Designing a minibinder against a Streptomyces secreted protein/lipoprotein

The target is a secreted protein/lipoprotein from Streptomyces, possibly a single domain of it.

Target sequence: MASSADPGAPLEAAYRKYWDEKVKAYGKASIEGTDLKKYAVAEAYTQAETEVKALKAKGLVATGKPVLAPTVTSVDTARKTPQGSLTDCTDISRWELVKQSSGQAVTLPKGRLTKYVTKVAAEKWYGHWVIVKVTPEDQAC

Starting binder sequence: GDEDEDEELSEEEKDEIRKKLYLILKEYLENGSLSEELKTFIKKNLSKIRKLMKRSPGDEEVFYLIFEELEEAVEQ

This is the structural model for those sequences.
């Protein structure tokens, strides 16, 4: 089966890098020393930054990492700023909040979804995709 | 059940509430208090916020952890 260029592959790669950097930031409750700004802008950046600050204020970090299953749903390069979107089935069941001081897991509500649909909007800036908005939905997958 | 209603929020309505919650969280973390506009938003939408928090997926877990503090800040 022949392999060919996939215009969505760079977008998917940027999304995976965004999560790599987000996992690093959550792992130490700080965005300092991460490349989150390379892969996230606008709401995606400010919401992650705010969440990390909240973790720090509560003395929490996250351990592990999510499992991602993204599917690119559009790439529109006819715009002055190219637009892209993808849908992910984001599995955070192995990405846990713990107390930084002890490693003790945090109790979270019953019925919480740990594997759910996430909608992602992205733009291409200077030849590189950046994540603009990440919207988790209360839809299991 | 409870009353209400329009129980299930549209994705756009959820998105609007989510954006406001991030602004509220940011202001609270920076200042230790909330503006009257944001307090009014919480009071007016408390039922919707609680529904959202019960099924808070993913990254929104931090809102759950500090929600009691936000409710107390509104009452002051």
């Amino acid at each position: 089966m022949a392999s060919s260029a996939d215009p969505g592959a760079p977008l998917e790669a940027a999304y995976r890098k965004y999560w790599d950097e987000k996992v690093k930031a959550y792992g130490k409750a700080s965005i300092e020393g991460t490349d989150l700004k390379k892969y996230a802008v606008a709401e995606a950046y400010t919401q992650a930054e705010t969440e990390v600050k909240a973790l720090k204020a509560k003395g929490l970090v996250a351990t592990g990492k999510p499992v991602l299953a993204p599917t690119v749903t559009s790439v529109d390069t006819a715009r002055k700023t190219p637009q892209g979107s993808l849908t992910d089935c984001t599995d955070i069941s192995r990405w846990e909040l713990v107390k930084q001081s002890s490693g003790q897991a945090v109790t979270l509500p019953k019925g919480r979804l740990t594997k759910y649909v996430t909608k992602v909007a992205a733009e291409k800036w200077y030849g590189h995709w950046v994540i603009v908005k990440v919207t988790p939905e209360d839809q299991a997958c | 059940g409870d009353e209400d209603e329009d129980e299930e929020l549209s994705e756009e309505e959820k998105d609007e509430i989510r954006k406001k919650l991030y602004l509220i969280l940011k202001e609270y973390l920076e200042n230790g208090s909330l503006s009257e506009e944001l307090k009014t938003f919480i009071k007016k939408n408390l039922s919707k916020i609680r529904k959202l928090m019960k099924r808070s997926p993913g990254d929104e877990e931090v809102f759950y952890l500090i929600f009691e503090e936000l409710e107390e800040a509104v009452e002051q």

Every structure and every effect on binding described here comes from computation, not experiment.

The first design is Leu25Lys/Pro57Arg/Leu65Arg. In the starting binder, Leu25 rests on the target's Thr50 and Ala54, Pro57 on its Tyr116 and Pro136, and Leu65 on its Val106. This variant is predicted to be a far worse binder, and cannot be placed reliably on the target. Putting long, charged side chains at these nonpolar contacts is the likely trouble, though the mutations cannot be separated.

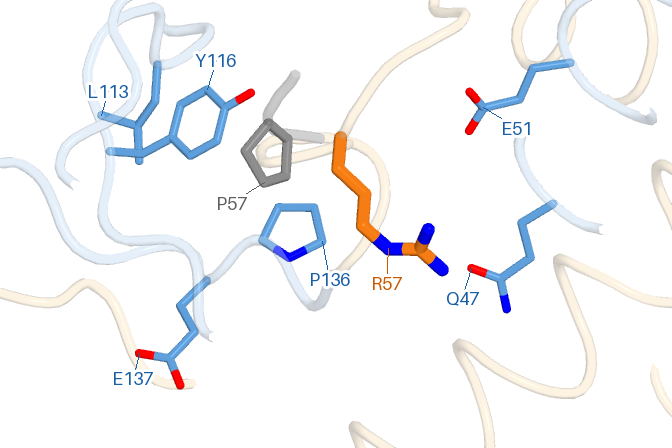
Pro57Arg, overlaid on the starting pose near the target's Tyr116 and Pro136, with the old side chain gray, the new one orange and target residues blue. In every panel, a dashed line is a polar contact in that particular model; a bond that most other predictions lack is treated as absent in the text.

Next comes Arg18Trp/Pro57Ile/Glu69Ala. The binder's Arg18 hydrogen-bonds to the target's Gln47 and Val134 backbone and lies against its Pro136, while Glu69 pairs with the target's Lys58. Once these mutations are in, predicted affinity is much lower. Trp18 and Ala69 find no lasting partner, Ile57 trades the target's Tyr116 for Leu113 and Glu137, and the binder's Lys14 loses its salt bridge to Asp138. The lost polar links probably account for part of the drop.

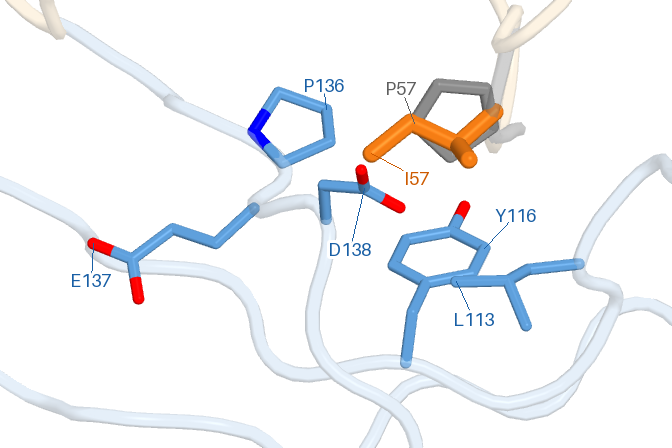
Pro57Ile among the target's Leu113, Tyr116, Pro136 and Glu137.

In Lys19Gln/Ser56Asn/Glu61Asp, the original Lys19 pairs with the target's Glu43 but also sits near its Lys133. Ser56 grazes the target's Arg112, and Glu61 forms a salt bridge with that arginine and touches Leu108. With these changes binding would probably improve, and the design becomes the current lead. Gln19 hydrogen-bonds to Glu43, Asn56 makes only glancing contact, and Asp61 keeps the salt bridge while adding the target's Leu97. Relief of the repulsion from Lys133 may help, as may the shorter acid.

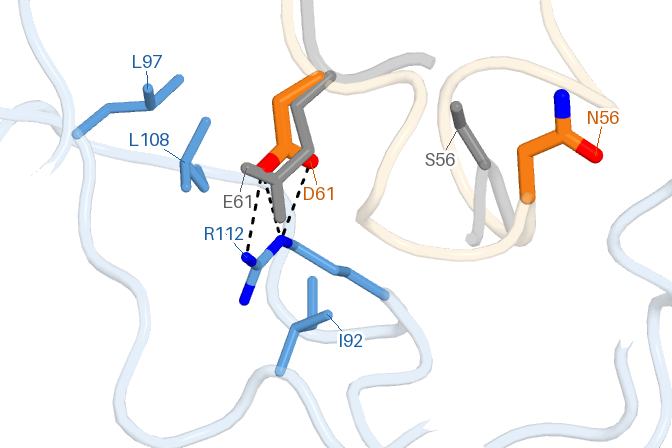
Glu61Asp and Ser56Asn with the target's Leu97, Leu108 and Arg112.

Met53Lys/Arg55Ile/Tyr64Arg alters the binder's second and third helices. Met53 and Arg55 only skim the target's loops, whereas Tyr64 lies on its Leu108 and Pro109. Built into the current lead, the mutations greatly loosen predicted binding. Arg64 keeps only Pro109, Lys53 and Ile55 contribute little contact, and the backbone hydrogen bond from the binder's Gly58 to the target's Leu113 disappears. The aromatic ring plausibly helps seat the binder against this loop.

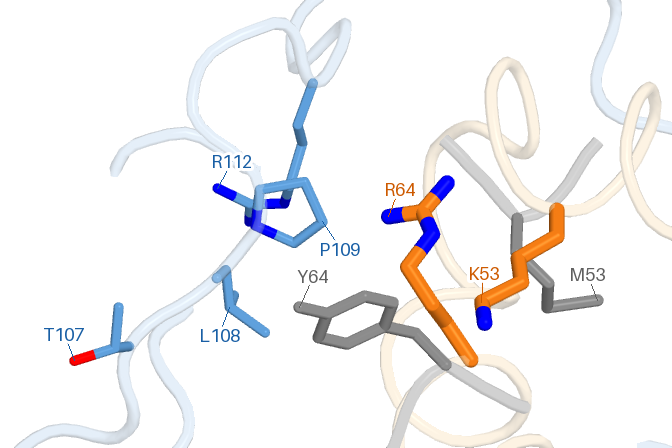
Tyr64Arg and Met53Lys beside the target's Leu108, Pro109 and Arg112.

Lys54His/Asn56Gly changes the end of the binder's second helix and the turn after it, where both residues merely brush the target between Pro109 and Leu113. The models have the target held more tightly, so this is now the current lead. His54 settles on Pro109, and backbone hydrogen bonds form from His54 to the target's Arg112 and from Gly56 to its Leu113. Glycine reaches backbone angles that other residues find costly, which may let the chains pair up.

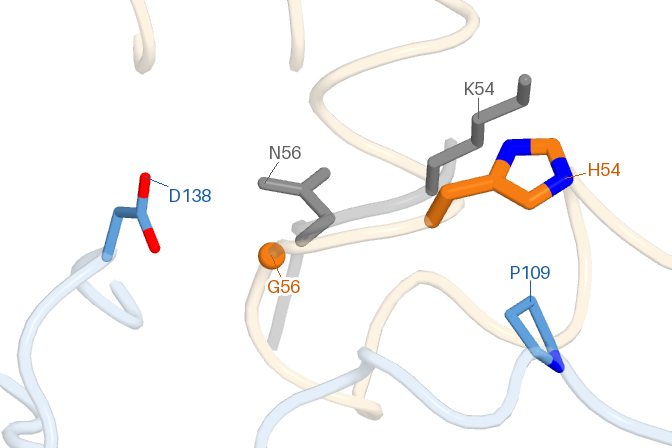
Lys54His and Asn56Gly with the target's Pro109 and Asp138.

The next design is Glu11Arg/Gln19Met/Leu65Lys. In the current lead, Glu11 lies against the target's like-charged Glu137, Gln19 now hydrogen-bonds to its Gln47, and Leu65 covers its Val106 and Leu108. The variant is predicted to bind far more poorly, with no dependable docking arrangement. Any benefit from reversing the charge at 11 is hidden. A positive charge at 65 is again a suspect, and methionine cannot replace the amide's hydrogen bond.

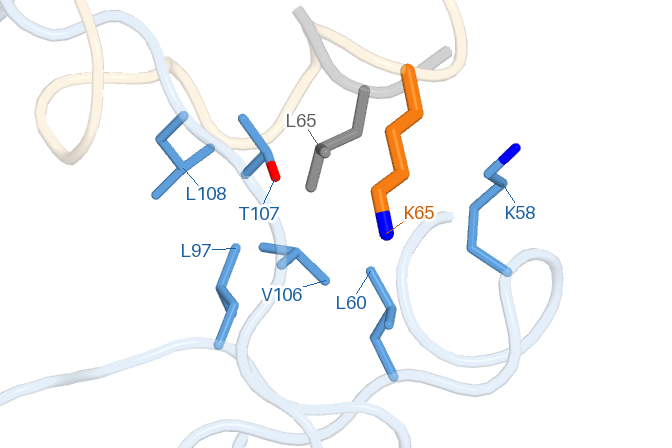
Leu65Lys, overlaid on the current lead's pose near the target's Val106 and Leu108.

His54Ile/Arg55Thr/Asp61Trp replaces the histidine on the target's Pro109, the lightly engaged arginine beside it, and the acid paired with the target's Arg112. Computed affinity falls. Ile54 keeps the backbone bond but leaves Pro109, and Thr55 stays peripheral. Trp61 reaches the target's Ala62, Trp95, Glu96 and Leu97, but the salt bridge is gone and the binder's Leu65 shifts off Val106 and Leu108. The extra bulk seems to disturb more than it gains.

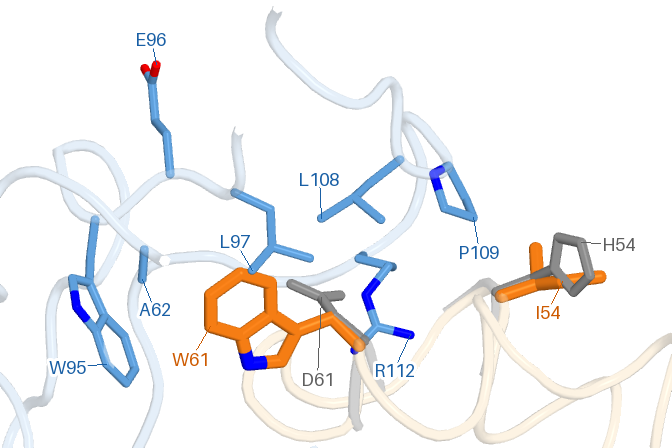
Asp61Trp and His54Ile with the target's Trp95, Leu97, Leu108, Pro109 and Arg112.

His54Lys/Arg55Lys restores the original residue where histidine meets the target's Pro109 and Arg112, and swaps the base that skirts its Gly111 to Leu113 and Asp138. Binding would probably be about the same, and the current lead stays. Both lysines touch the target only lightly. This suggests that His54 is dispensable and that Gly56 supplied much of the earlier gain, although Lys55 could be masking a loss.

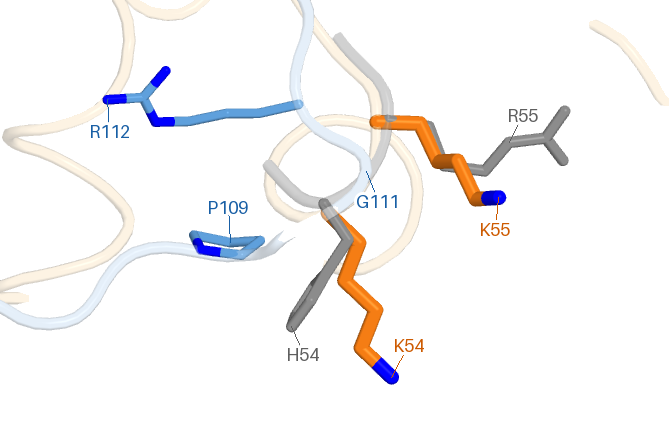
His54Lys and Arg55Lys next to the target's Pro109, Gly111 and Arg112.

Tyr22Met/Leu25Asn/Gly56Gln comes next. The binder's Tyr22 lies along the target's Gln47, Thr50 and Glu51 and hydrogen-bonds to the last, Leu25 sits on its Thr50 and Ala54, and Gly56 pairs with its Leu113. These mutations sharply weaken predicted binding, and no trustworthy complex emerges. Losing the ring and its hydroxyl, making a nonpolar contact polar and restricting the turn could each contribute.

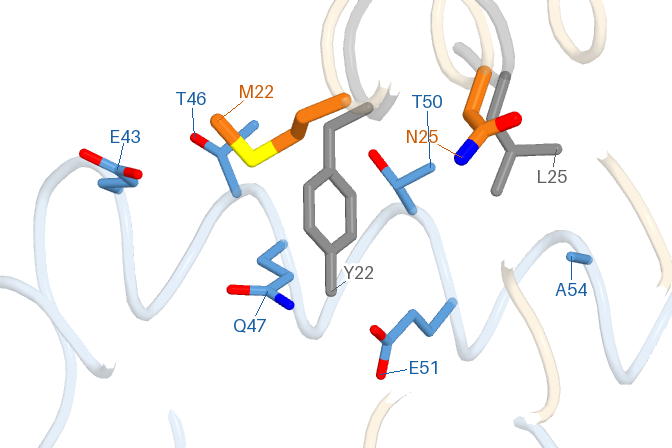
Tyr22Met and Leu25Asn facing the target's Gln47, Thr50, Glu51 and Ala54.

Tyr22Leu/Asp61Ser again replaces the tyrosine bonded to the target's Glu51, this time with the acid that meets its Arg112. The target is expected to be held more weakly. Leu22 lies on Thr46, Gln47 and Thr50 but misses Glu51. Ser61 offers Arg112 only a hydrogen bond, and the binder's His54 loses its backbone link to that residue. Nonpolar packing and a neutral hydroxyl appear to be incomplete substitutes for the original polar pairings.

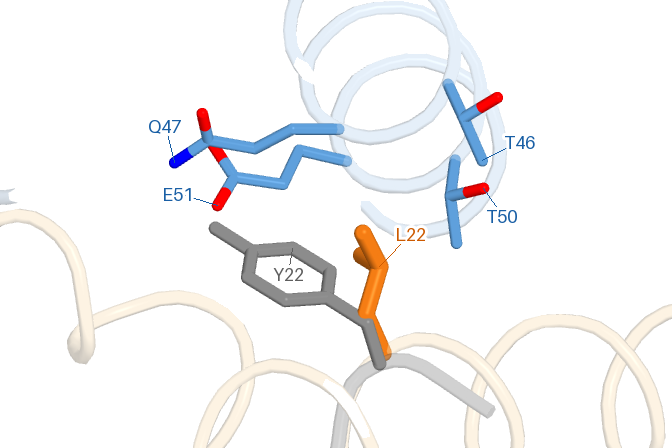
Tyr22Leu with the target's Thr46, Gln47, Thr50 and Glu51.

Glu11Tyr/His54Val/Leu65Trp changes the binder residues that touch, respectively, the target's Glu137, its Pro109, and its Val106 and Leu108. The result is a much poorer predicted binder. Tyr11 lies on Thr135 and Glu137, Val54 keeps only its backbone bond, and Trp65 exchanges Leu108 for the target's Leu60. The binder's Arg18 also loses a hydrogen bond to the Pro136 backbone. Position 65 may need leucine's size and shape as well as its hydrophobicity.

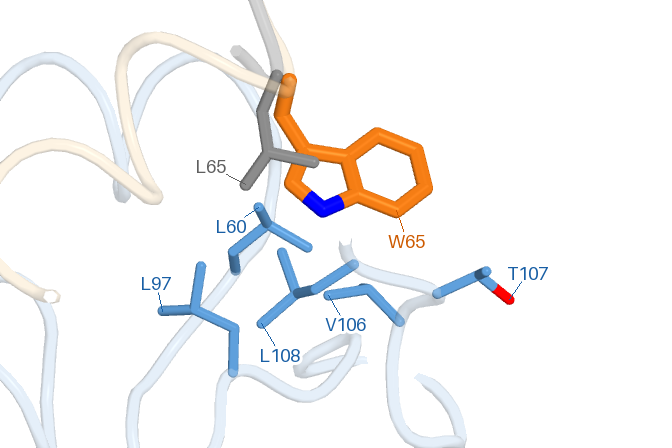
Leu65Trp among the target's Leu60, Val106 and Leu108.

In Arg55Lys/Glu60Phe, the binder's arginine only fringes the target's Gly111 to Leu113 and Asp138, and its glutamate has no persistent partner on the target. Predicted affinity rises, making this the current lead. Lys55 is as peripheral as the arginine and Phe60 makes no stable contact with the target, so the contacts do not explain the gain. An effect on the binder's own fold or charge is possible.

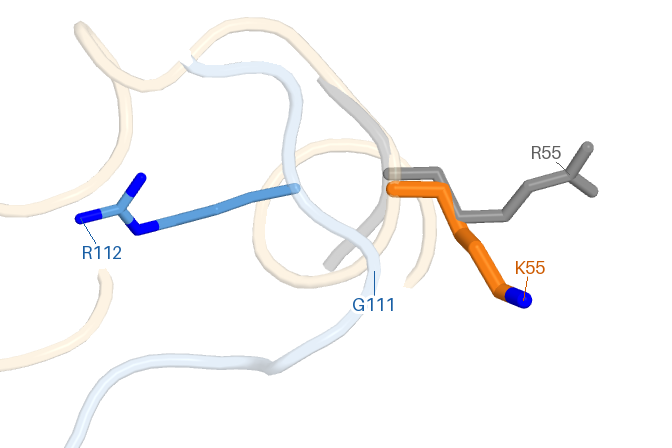
Arg55Lys near the target's Gly111 and Arg112.

Then comes Glu11Asp/Leu29Arg/Asp61Glu. Glu11 now hydrogen-bonds to the target's Asp138 backbone as well as touching Glu137, Leu29 rests on the target's Lys53 and Ala54, and Asp61 pairs with its Arg112. Binding would probably be severely compromised. Asp11 keeps the repulsion from Glu137 without the packing or hydrogen bond, and Arg29 leaves Ala54 and brings positive charge up to Lys53. Glu61 retains the salt bridge, so the other mutations look the likelier causes.

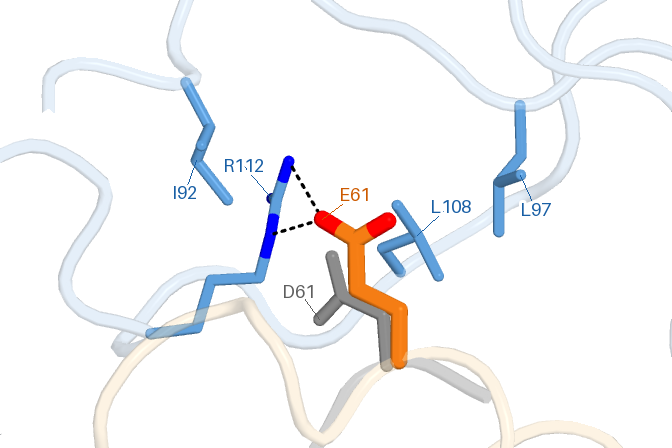
Asp61Glu with the target's Leu97, Leu108 and Arg112.

Leu23Ala/Val62Pro changes a binder leucine with no regular target contact and a valine that sits against the target's Glu51. The pair loosens modelled binding. Pro62 adds contact with the target's Tyr26 and Leu55 and Ala23 stays uninvolved, but the binder's Arg18 loses its bond to the Pro136 backbone. Proline may distort the third helix, or the smaller alanine may weaken the binder's own packing.

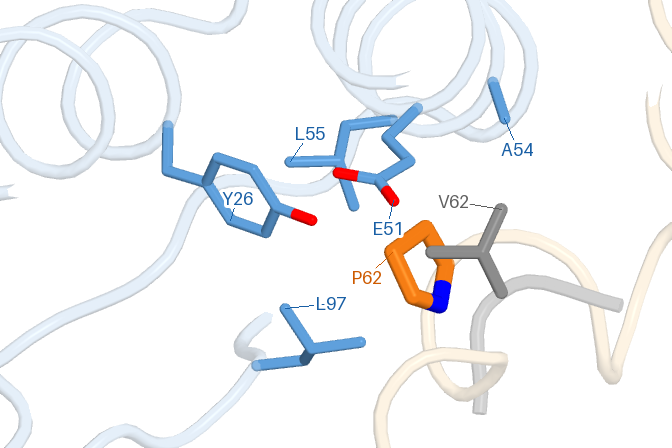
Val62Pro with the target's Tyr26, Glu51 and Leu55.

Tyr22Gly/Val62Thr alters two binder residues that meet the target's Glu51, the tyrosine also lying on its Gln47. The computed grip on the target is far weaker. Gly22 scarcely reaches Thr50, while Thr62 touches Glu51 and Leu55. Along the binder's first helix, Glu11 and Gln19 lose their hydrogen bonds. Glycine leaves a gap and favors helices poorly, so it probably unsettles this whole edge, though Thr62 may share the cost.

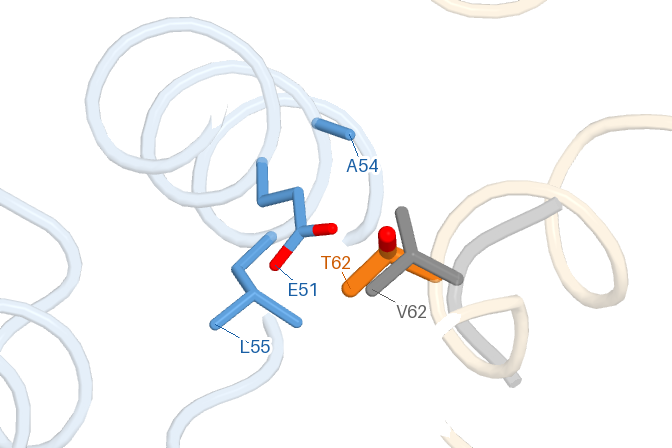
Val62Thr beside the target's Glu51, Ala54 and Leu55.

In Lys14Ser/Pro57Leu/Tyr64Met, the lysine being replaced pairs with the target's Asp138, the proline nestles among its Tyr116 and Pro136 to Asp138, and the tyrosine covers its Leu108 and Pro109. This variant is predicted to bind far worse than the current lead. Ser14 loses contact, Leu57 just grazes Pro136, and Met64 holds only Pro109. The binder's Lys55 picks up the salt bridge to Asp138, which apparently cannot make up for the lost packing.

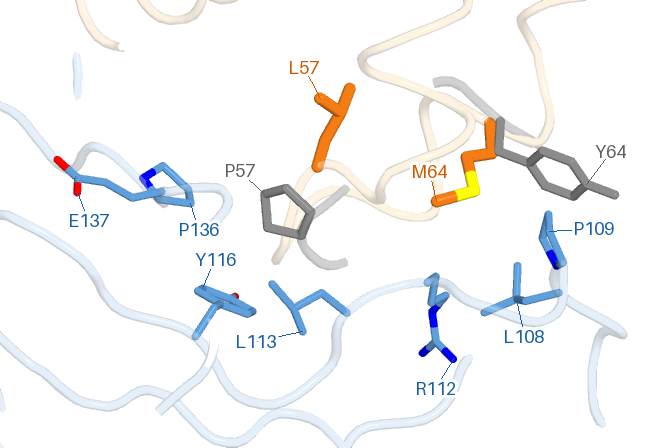
Pro57Leu and Tyr64Met with the target's Leu108, Pro109, Tyr116 and Pro136.

The best design overall carries Lys19Gln/Lys54His/Arg55Lys/Asn56Gly/Glu60Phe/Glu61Asp, with position 56 having started as serine. It is predicted to bind far better than the starting binder, through a confidently modelled interface.

Final binder sequence: GDEDEDEELSEEEKDEIRQKLYLILKEYLENGSLSEELKTFIKKNLSKIRKLMHKGPGDFDVFYLIFEELEEAVEQ

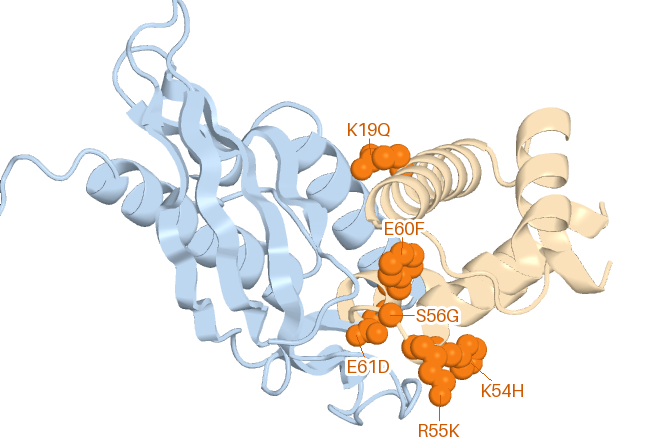
The final complex, with the target pale blue, the binder pale orange and side chains that differ from the start as orange spheres.

Because mutations always came in groups, the preferences at single positions are inferences. Along the binder's first helix, the predictions favor Glu11, Lys14, Asp15 and Arg18 for polar links to the target's Lys133 to Asp138 stretch, and a neutral amide at 19. They favor tyrosine at 22, which both packs on and hydrogen-bonds to the target's Glu51, and leucines at 25 and 29 over its Thr50, Lys53 and Ala54.

In the binder's turn, they favor Gly56 and Gly58 for backbone pairing with the target's Leu113, and Pro57 against its Tyr116 and Pro136. Positions 54 and 55 seem more forgiving, and Phe60 belongs to the best design without a clear role. The third helix does best with an acid at 61 for the target's Arg112, valine at 62, Tyr64 and Leu65 over its Val106, Leu108 and Pro109, and Glu69 opposite its Lys58. The predictions argue against charged or polar replacements for the contacting leucines, tryptophan at 18, 61 or 65, and giving up the rings at 22, 57 and 64.